# Binding an acidic face of a Nocardioides protein

This site on a DUF3515 domain-containing protein from Nocardioides is crowded with carboxylates, with small nonpolar patches between them. Carboxylates hold water tightly, so a binder that covers them must make up for the water it displaces. The binder here is a nanobody. All structures and binding outcomes are computational estimates, and none has been measured.

Target sequence: MSLWTRGVVVLLLLVHAGCSSSPELPPISEDQADACADLVAALPDRVDGEELSDDTDRSASWGGIELTCGTEMPASYDEFASCTEVGGVGWFLPPSDLLAPDSDILVTALTHSPRVSVLIPAVHRGTDVVLTELSPVVRDTLAERAPCL

Starting nanobody: QVQLQESGGGLVQAGGSLRLSCAASGGTSSIKSMGWFRQAPGKEREFVAASLWSSGSAYYADSVRGRFTISRDNAKNTVYLEMNSLKPEDTAVYYCAADSSRSLRSKRFRNAAFWGQGTQVTVSS

Predicted structure:
């Protein structure tokens, strides 16, 4: 009498490649989508020594440095947040990220529309080179909505 | 259905110039981007240049930046490629492409929804 061989059903949980799991971006108007596409088309091929590795009509990536266009205001932002001007663009640097020097920082342009956020990996945080290289493109392609005050 | 018709190809000596045209017809209201690819014999099709339909903002392959200029005429639904300082390496069939996305630089434009039949450009030394 042969025993029933239990078929091992290997349920491969398809771990979708998490590298493409950026949060879905909020909807934006057609005019904002045009402005974001203009920005991405003008972005440099290299930032802080990293080559452009991926892009969409609203985003670009250079070795973990990630720019995203049309983002929501960060939850950490409040009316007392400082505005750090680099290259004609005012940036919000979240205080909690500044206090965590070994982690990434997400900086957000306050002075131009659509809103741009840049994720800067810890290895690239030692200088303002990322913002120095990106600010001219943001300034020259996007409309100023408010000065840094 | 969007149809693309290229023109302006031909034979030119190195250092010369050509202007390619691509006229779009049918269903063109969905087009957000247009551009040019080329394919030399035995090589993979490569990106040359692309333009956003609404703004005219352009992106160029490194091999042509500074020598080629993409432009468009929205009233005629036409995109142009002005090719200057031509080299023998520019010899290829040039294809017009159009897409409903605004992604000029990504792999997505390599899979554009609409393609022309191609026009031959030959640059003699």
């Amino acid at each position: 009498m042969s025993l029933w061989t239990r078929g091992v059903v290997v349920l491969l949980l398809l771990v979708h490649a998490g590298c493409s799991s950026s949060p879905e971006l909020p909807p934006i108007s057609e005019d904002q989508a045009d402005a974001c596409a203009d920005l991405v088309a003008a972005l440099p091929d290299r930032v802080d020594g990293e080559e452009l590795s991926d892009d969409t009509d609203r985003s670009a990536s250079w070795g973990g440095i990630e720019l995203t266009c049309g983002t929501e205001m960060p939850a950490s932002y409040d009316e007392f947040a400082s505005c750090t001007e680099v290259g004609g663009v005012g940036w919000f640097l979240p205080p909690s990220d500044l206090l965590a020097p070994d982690s990434d920082i997400l900086v957000t342009a306050l002075t131009h529309s659509p809103r741009v956020s840049v994720l800067i990996p810890a290895v690239h945080r030692g200088t303002d080179v990322v913002l120095t290289e990106l600010s001219p493109v943001v300034r020259d392609t996007l409309a100023e909505r408010a000065p840094c005050l | 259905q969007v149809q693309l018709q290229e023109s302006g190809g031909g034979l030119v000596q190195a250092g010369g110039s050509l202007r390619l045209s691509c006229a779009a017809s049918g269903g063109t209201s969905s087009i957000k981007s247009m551009g040019w690819f080329r394919q030399a014999p035995g090589k993979e099709r490569e990106f040359v240049a692309a333009s956003l339909w609404s703004s005219g903002s352009a992106y160029y392959a490194d091999s042509v930046r500074g020598r080629f200029t993409i432009s468009r005429d929205n009233a005629k639904n036409t995109v142009y490629l002005e090719m200057n300082s031509l080299k023998p390496e520019d010899t290829a069939v040039y294809y017009c492409a159009a897409d409903s996305s605004r992604s000029l630089r990504s792999k997505r434009f390599r899979n554009a929804a609409f393609w022309g039949q191609g026009t031959q450009v030959t640059v003699s030394s």

Residues are numbered sequentially along each chain, not by an antibody scheme. Every mutation is in the nanobody, and each mutant is built on and compared with the incumbent, the best design so far.

## Mutant 1

What comes of changing serine 57 to leucine and serine 103 to alanine?

The mutant is far inferior by the score. In the starting design, Ser57 in CDR2 hydrogen-bonds to target Asp38, and Ser103 in CDR3 to the backbone of target Asp57. Neither replacement has a hydroxyl, which may be why no reliable pose emerges.

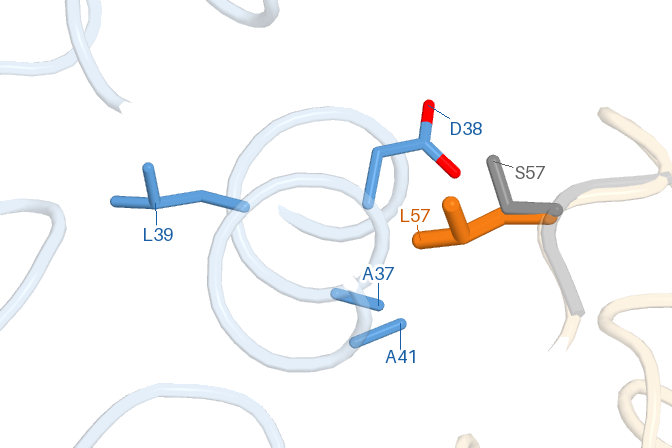
Serine 57 to leucine, overlaid on the earlier pose near target Asp38 and Ala41, with the old side chain gray, the new orange and target residues blue. Only one of the repeated predictions is pictured each time, with dashes for its possible hydrogen bonds; the text counts only contacts that most of the models share.

## Mutant 2

How do serine 57 to alanine and serine 103 to threonine fare?

By the score they are far inferior, and the binding geometry is uncertain. Alanine cannot keep the bond to target Asp38. Threonine retains a hydroxyl, though its extra methyl might crowd the target backbone.

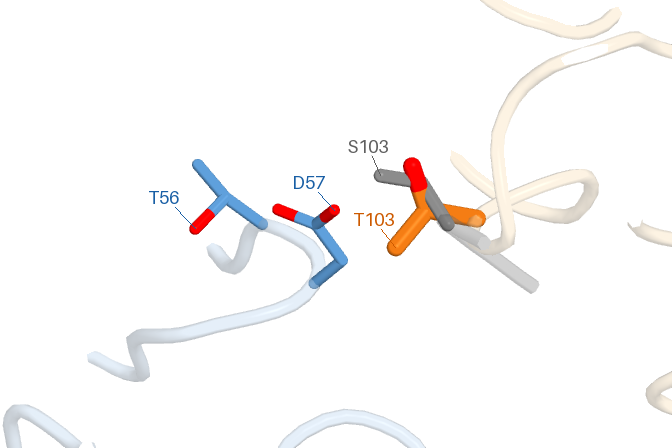
Serine 103 to threonine, overlaid on the earlier pose beside target Thr56 and Asp57.

## Mutant 3

What about alanine 58 to tyrosine with arginine 102 to tyrosine?

This pair is far inferior and cannot be placed with confidence. Ala58 has no consistent contact, whereas Arg102 forms salt bridges with target Glu30 and Asp34 and lies against Ala33, Ala37 and Asp57. Losing that charge is a plausible cause.

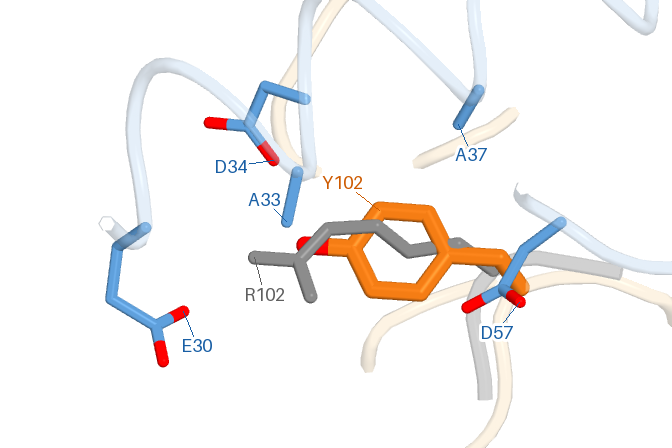
Arginine 102 to tyrosine, overlaid on the earlier pose near target Glu30 and Asp34.

## Mutant 4

Where do serine 57 to tyrosine and arginine 102 to serine lead?

They give a much inferior score and no dependable pose. Serine lacks arginine's charge and reach toward the target's acidic helix, while tyrosine holds its hydroxyl much farther out than Ser57 does.

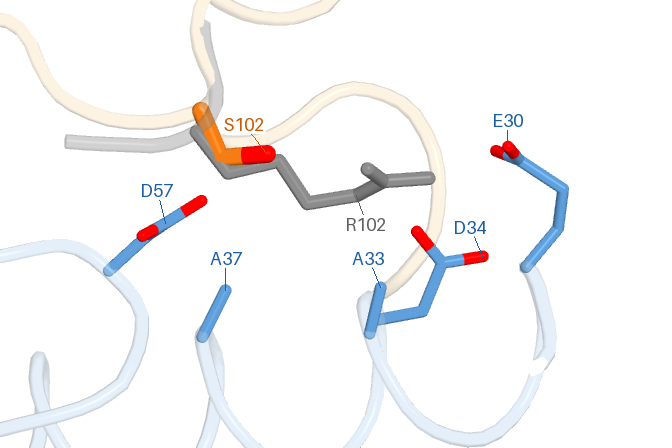
Arginine 102 to serine, overlaid on the earlier pose near target Glu30 and Asp34.

## Mutant 5

What is the effect of serine 54 to asparagine and leucine 104 to isoleucine?

The result is far superior by the score and becomes the incumbent. Asn54 keeps serine's hydrogen bond to target Asp34 and also rests against that residue. Ile104 sits against target Ala41, which leucine only grazes. A closer fit probably helps, though the two contributions cannot be separated.

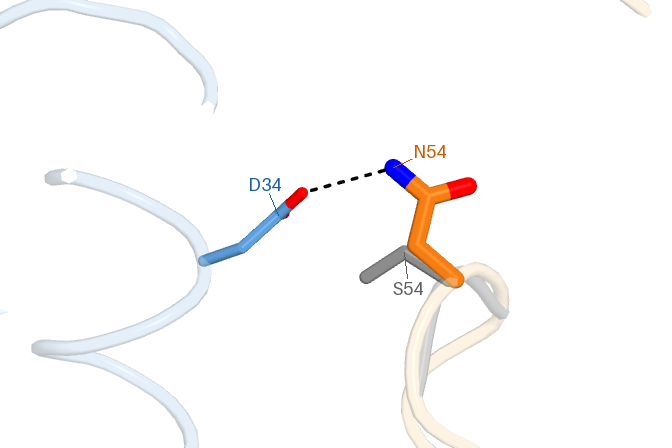
Serine 54 to asparagine beside target Asp34.

## Mutant 6

How does the new incumbent take serine 57 to tyrosine and serine 103 to isoleucine?

Its score turns far inferior. Bulky groups replace the small hydroxyls that bond to target Asp38 and the Asp57 backbone. Crowding is possible, but there is no trustworthy pose to confirm it.

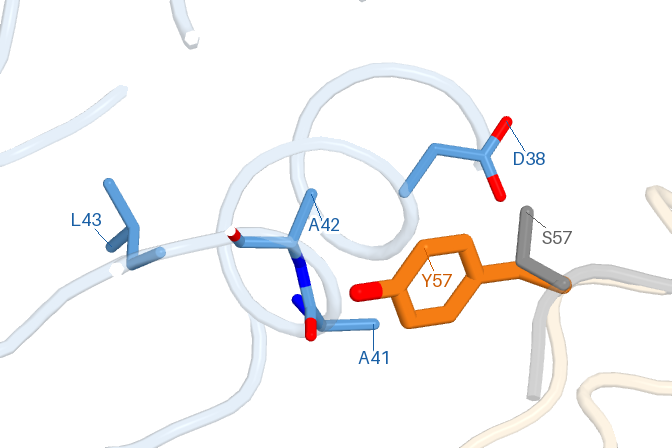
Serine 57 to tyrosine, overlaid on the earlier pose near target Asp38, Ala41 and Ala42.

## Mutant 7

What follows from asparagine 54 to histidine and serine 106 to proline?

This mutant is superior by the score, and both mutations carry forward. Where asparagine engages only target Asp34, His54 lies against Asp34 and Asp38, hydrogen-bonding to the former's backbone and to the latter. Pro106 gives up serine's contact with target Asp55, though it might stiffen CDR3. Elsewhere, binder Tyr59 settles against target Asp45, and binder Lys32 loses its salt bridge to target Glu30.

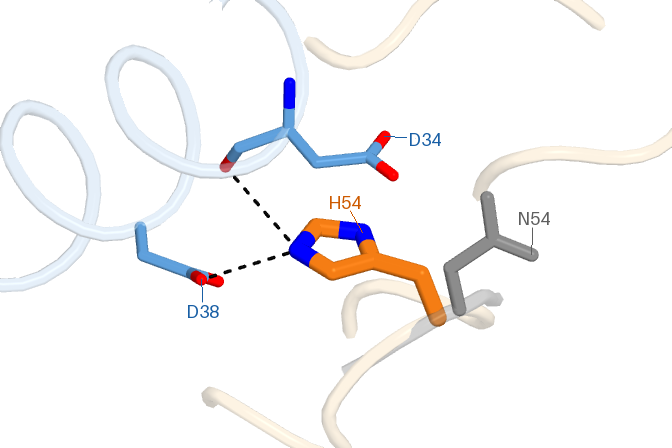
Asparagine 54 to histidine beside target Asp34 and Asp38.

## Mutant 8

How do leucine 52 to tyrosine and histidine 54 to asparagine compare?

They are far inferior to the incumbent. Tyr52 keeps leucine's contacts with target Ala37 and Asp38 and even adds hydrogen bonds to the helix. However, Asn54 lacks histidine's hold on Asp38, binder Tyr59 stops resting on target Asp45, and binder Lys107 trades its hydrogen bond to target Ser53 for simple contact. The new bonds apparently cannot offset these losses.

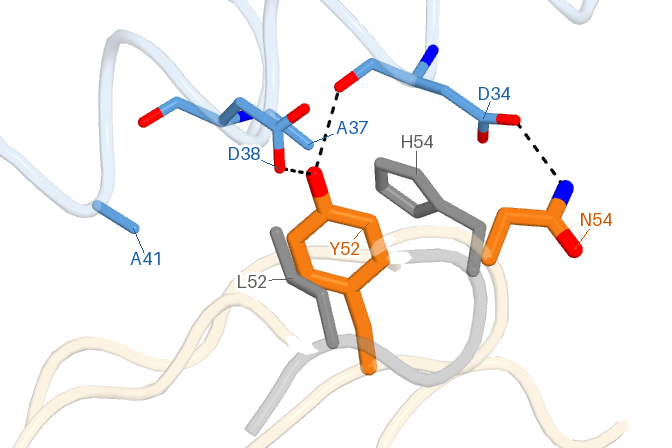
Leucine 52 to tyrosine and histidine 54 to asparagine near target Asp34, Ala37 and Asp38.

## Mutant 9

What happens with tyrosine 59 to methionine and arginine 102 to glutamine?

The design is inferior by the score. Met59 touches target Ala41 in place of tyrosine's bond to Asp45. Gln102 still reaches target Ala37 and hydrogen-bonds to Asp34, but a neutral amide cannot form arginine's salt bridges.

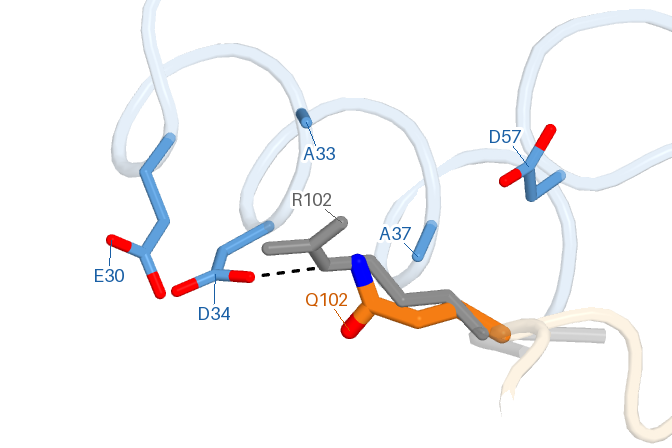
Arginine 102 to glutamine near target Glu30, Asp34 and Ala37.

## Mutant 10

What do leucine 52 to proline and isoleucine 104 to arginine do?

They leave the score far inferior and the pose unresolved. The original side chains cover target Ala37, Asp38 and Ala41. Proline may distort CDR2, and arginine may be ill suited to facing an alanine, even on an acidic target.

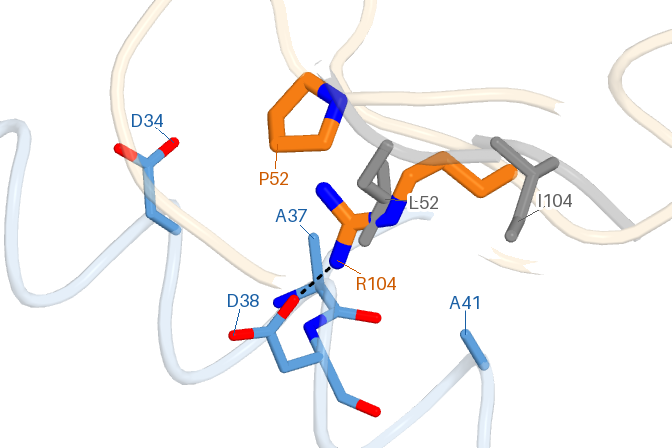
Isoleucine 104 to arginine and leucine 52 to proline near target Ala37, Asp38 and Ala41.

## Mutant 11

And histidine 54 to serine with lysine 107 to leucine?

The two designs are about level by the score, so the incumbent stays. Ser54 bonds to target Asp34 but loses Asp38. Leu107 exchanges lysine's hydrogen bond to the target Ser53 backbone for packing along target Leu52, Ser53 and Asp54, and binder Arg105 gains packing against target Ala41. Gains and losses may cancel.

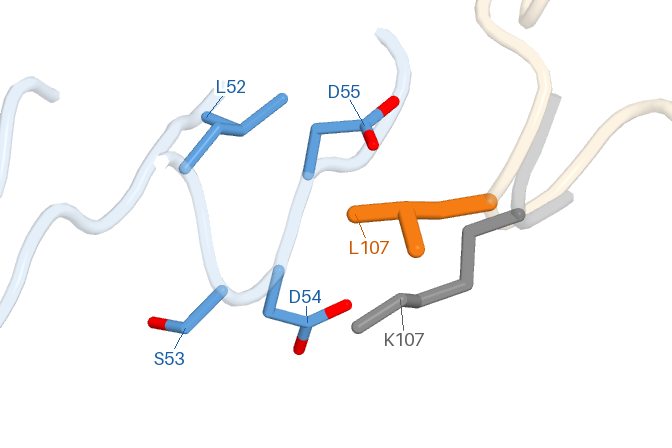
Lysine 107 to leucine beside target Leu52, Ser53 and Asp54.

## Mutant 12

How does the design respond to leucine 52 to glycine and serine 55 to leucine?

It scores as far inferior. Neither new residue keeps a steady contact, so leucine's cover over target Ala37 and Asp38 goes, along with serine's bond to Asp38. Binder His54 also loses its bond to the target backbone. Gains elsewhere, including binder Lys32 pairing again with target Glu30, seem insufficient.

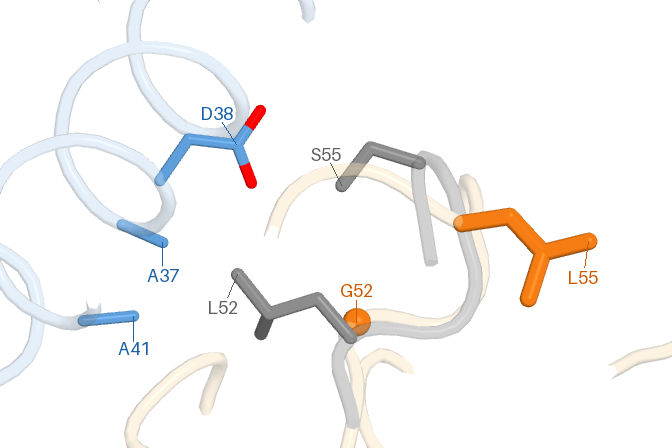
Serine 55 to leucine and leucine 52 to glycine near target Ala37 and Asp38.

## Mutant 13

What results from serine 57 to leucine and arginine 105 to valine?

The score is far inferior, and no convincing pose is found. In the incumbent, Arg105 pairs with target Asp45 and hydrogen-bonds to the backbone of Val40, Ala41 and Leu43. Valine's side chain can do neither, and Leu57 cannot keep serine's bond to target Asp38.

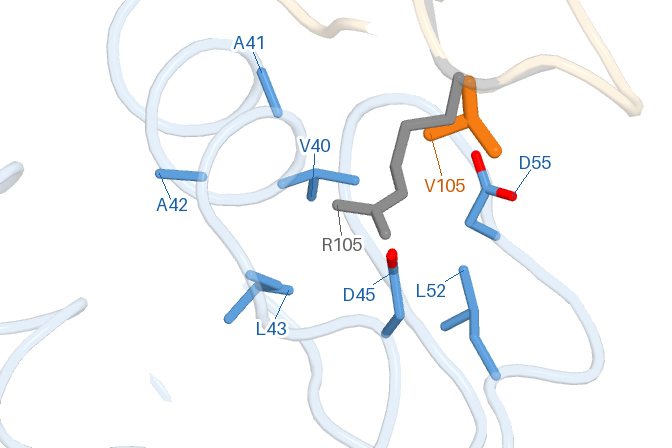
Arginine 105 to valine, overlaid on the earlier pose near target Val40, Leu43 and Asp45.

## Mutant 14

How do serine 103 to valine and isoleucine 104 to valine perform?

Together they are far inferior by the score. Val103 loses the bond to the target Asp57 backbone, and the shorter Val104 only brushes target Ala41. Binder His54 also lets go of target Asp38, suggesting that small CDR3 changes can unsettle CDR2.

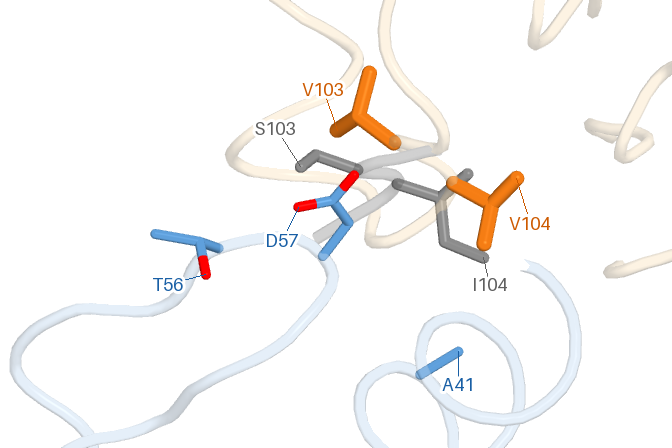
Serine 103 to valine and isoleucine 104 to valine near target Ala41, Thr56 and Asp57.

## Mutant 15

What of serine 57 to tyrosine with arginine 102 to asparagine?

This combination ranks far inferior. Tyr57 lies against target Ala41 and Ala42 instead of bonding to Asp38. Asn102 retains only the contact with target Ala37, and neighbouring binder Ser103 loses its backbone partner. Added packing seems a poor substitute for these polar links.

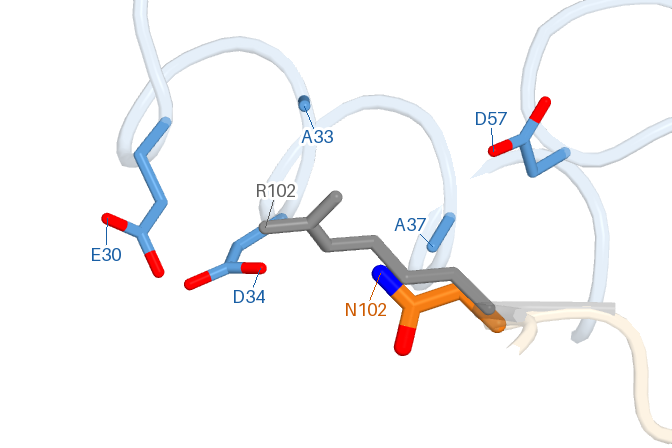
Arginine 102 to asparagine near target Glu30, Asp34 and Ala37.

## Mutant 16

Where do histidine 54 to tryptophan and tyrosine 59 to methionine leave the design?

They leave it far inferior by the score. Trp54 touches target Asp34 without any of histidine's hydrogen bonds, and Met59 again swaps target Asp45 for Ala41. Both remove partners for carboxylates, which probably contributes.

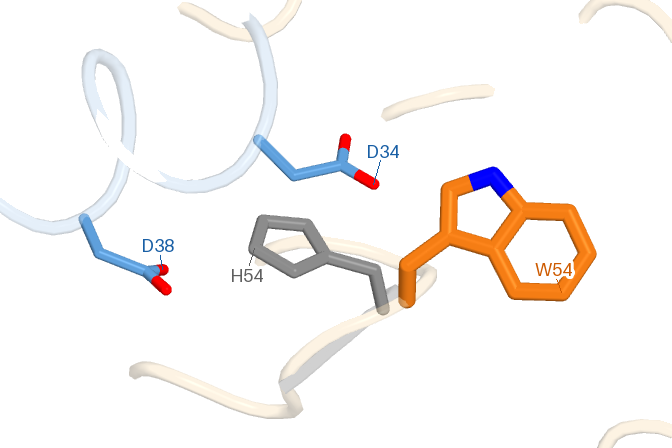
Histidine 54 to tryptophan beside target Asp34 and Asp38.

## Mutant 17

What is the outcome of arginine 102 to glycine and arginine 105 to glycine?

The mutant is far inferior, with no credible placement on the target. Glycine removes the salt bridges to target Glu30, Asp34 and Asp45 and the packing of both long side chains. It may also loosen CDR3.

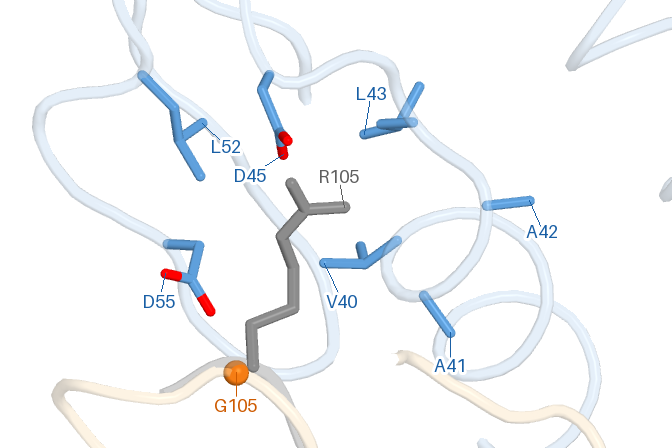
Arginine 105 to glycine, overlaid on the earlier pose near target Val40, Leu43 and Asp45.

## Mutant 18

How do arginine 102 to tryptophan and arginine 108 to proline turn out?

By the score they are far inferior, and the pose is doubtful. In the incumbent, Arg108 forms a salt bridge with target Asp54 and bonds to the Asp55 backbone. Proline offers no such chemistry, and tryptophan brings no charge to target Glu30 and Asp34.

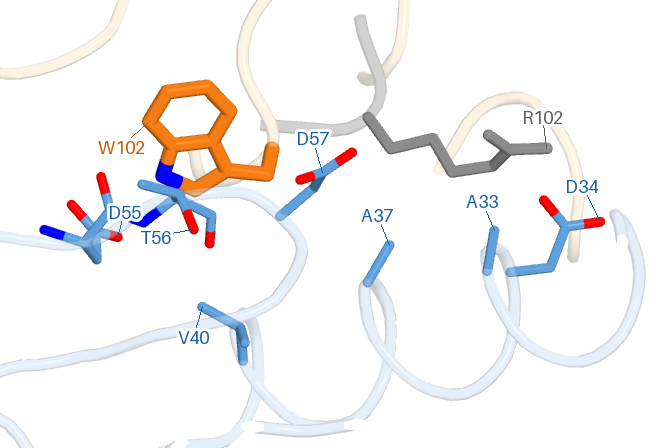
Arginine 102 to tryptophan near target Asp34, Ala37 and Asp57.

## What does this target want from a binder?

The best design is mutant 7, far superior to the start by the score and with a confidently predicted interface. Its net mutations are serine 54 to histidine, leucine 104 to isoleucine and serine 106 to proline.

Final nanobody: QVQLQESGGGLVQAGGSLRLSCAASGGTSSIKSMGWFRQAPGKEREFVAASLWHSGSAYYADSVRGRFTISRDNAKNTVYLEMNSLKPEDTAVYYCAADSSRSIRPKRFRNAAFWGQGTQVTVSS

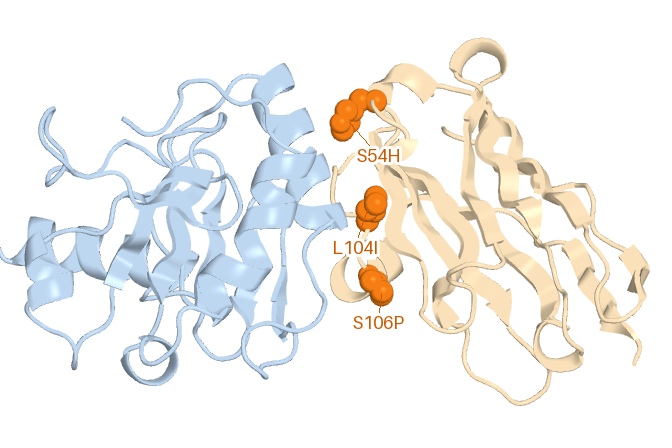
The final complex, with the target pale blue, the binder pale orange and side chains that differ from the start as orange spheres.

Because the mutations come in pairs, preferences at single positions are inferences. In CDR3, the predictions favor long, positive side chains: Arg102 for target Glu30 and Asp34, Arg105 for target Asp45 and the nearby backbone, and Arg108 for target Asp54.

They also favor well-placed hydrogen-bonding groups. Binder Ser55 and Ser57 meet target Asp38, Ser103 meets the target Asp57 backbone, and Tyr59 meets target Asp45. His54 spans target Asp34 and Asp38, although serine there does about as well when paired with Leu107. Over target Ala37 and Ala41, the preferred cover is aliphatic, from binder Leu52 and Ile104.

The changes to avoid, by these predictions, are removing the interface arginines, replacing serines 55, 57 and 103 with nonpolar or bulkier residues, and greatly altering the size or charge of the side chains that cover the alanines.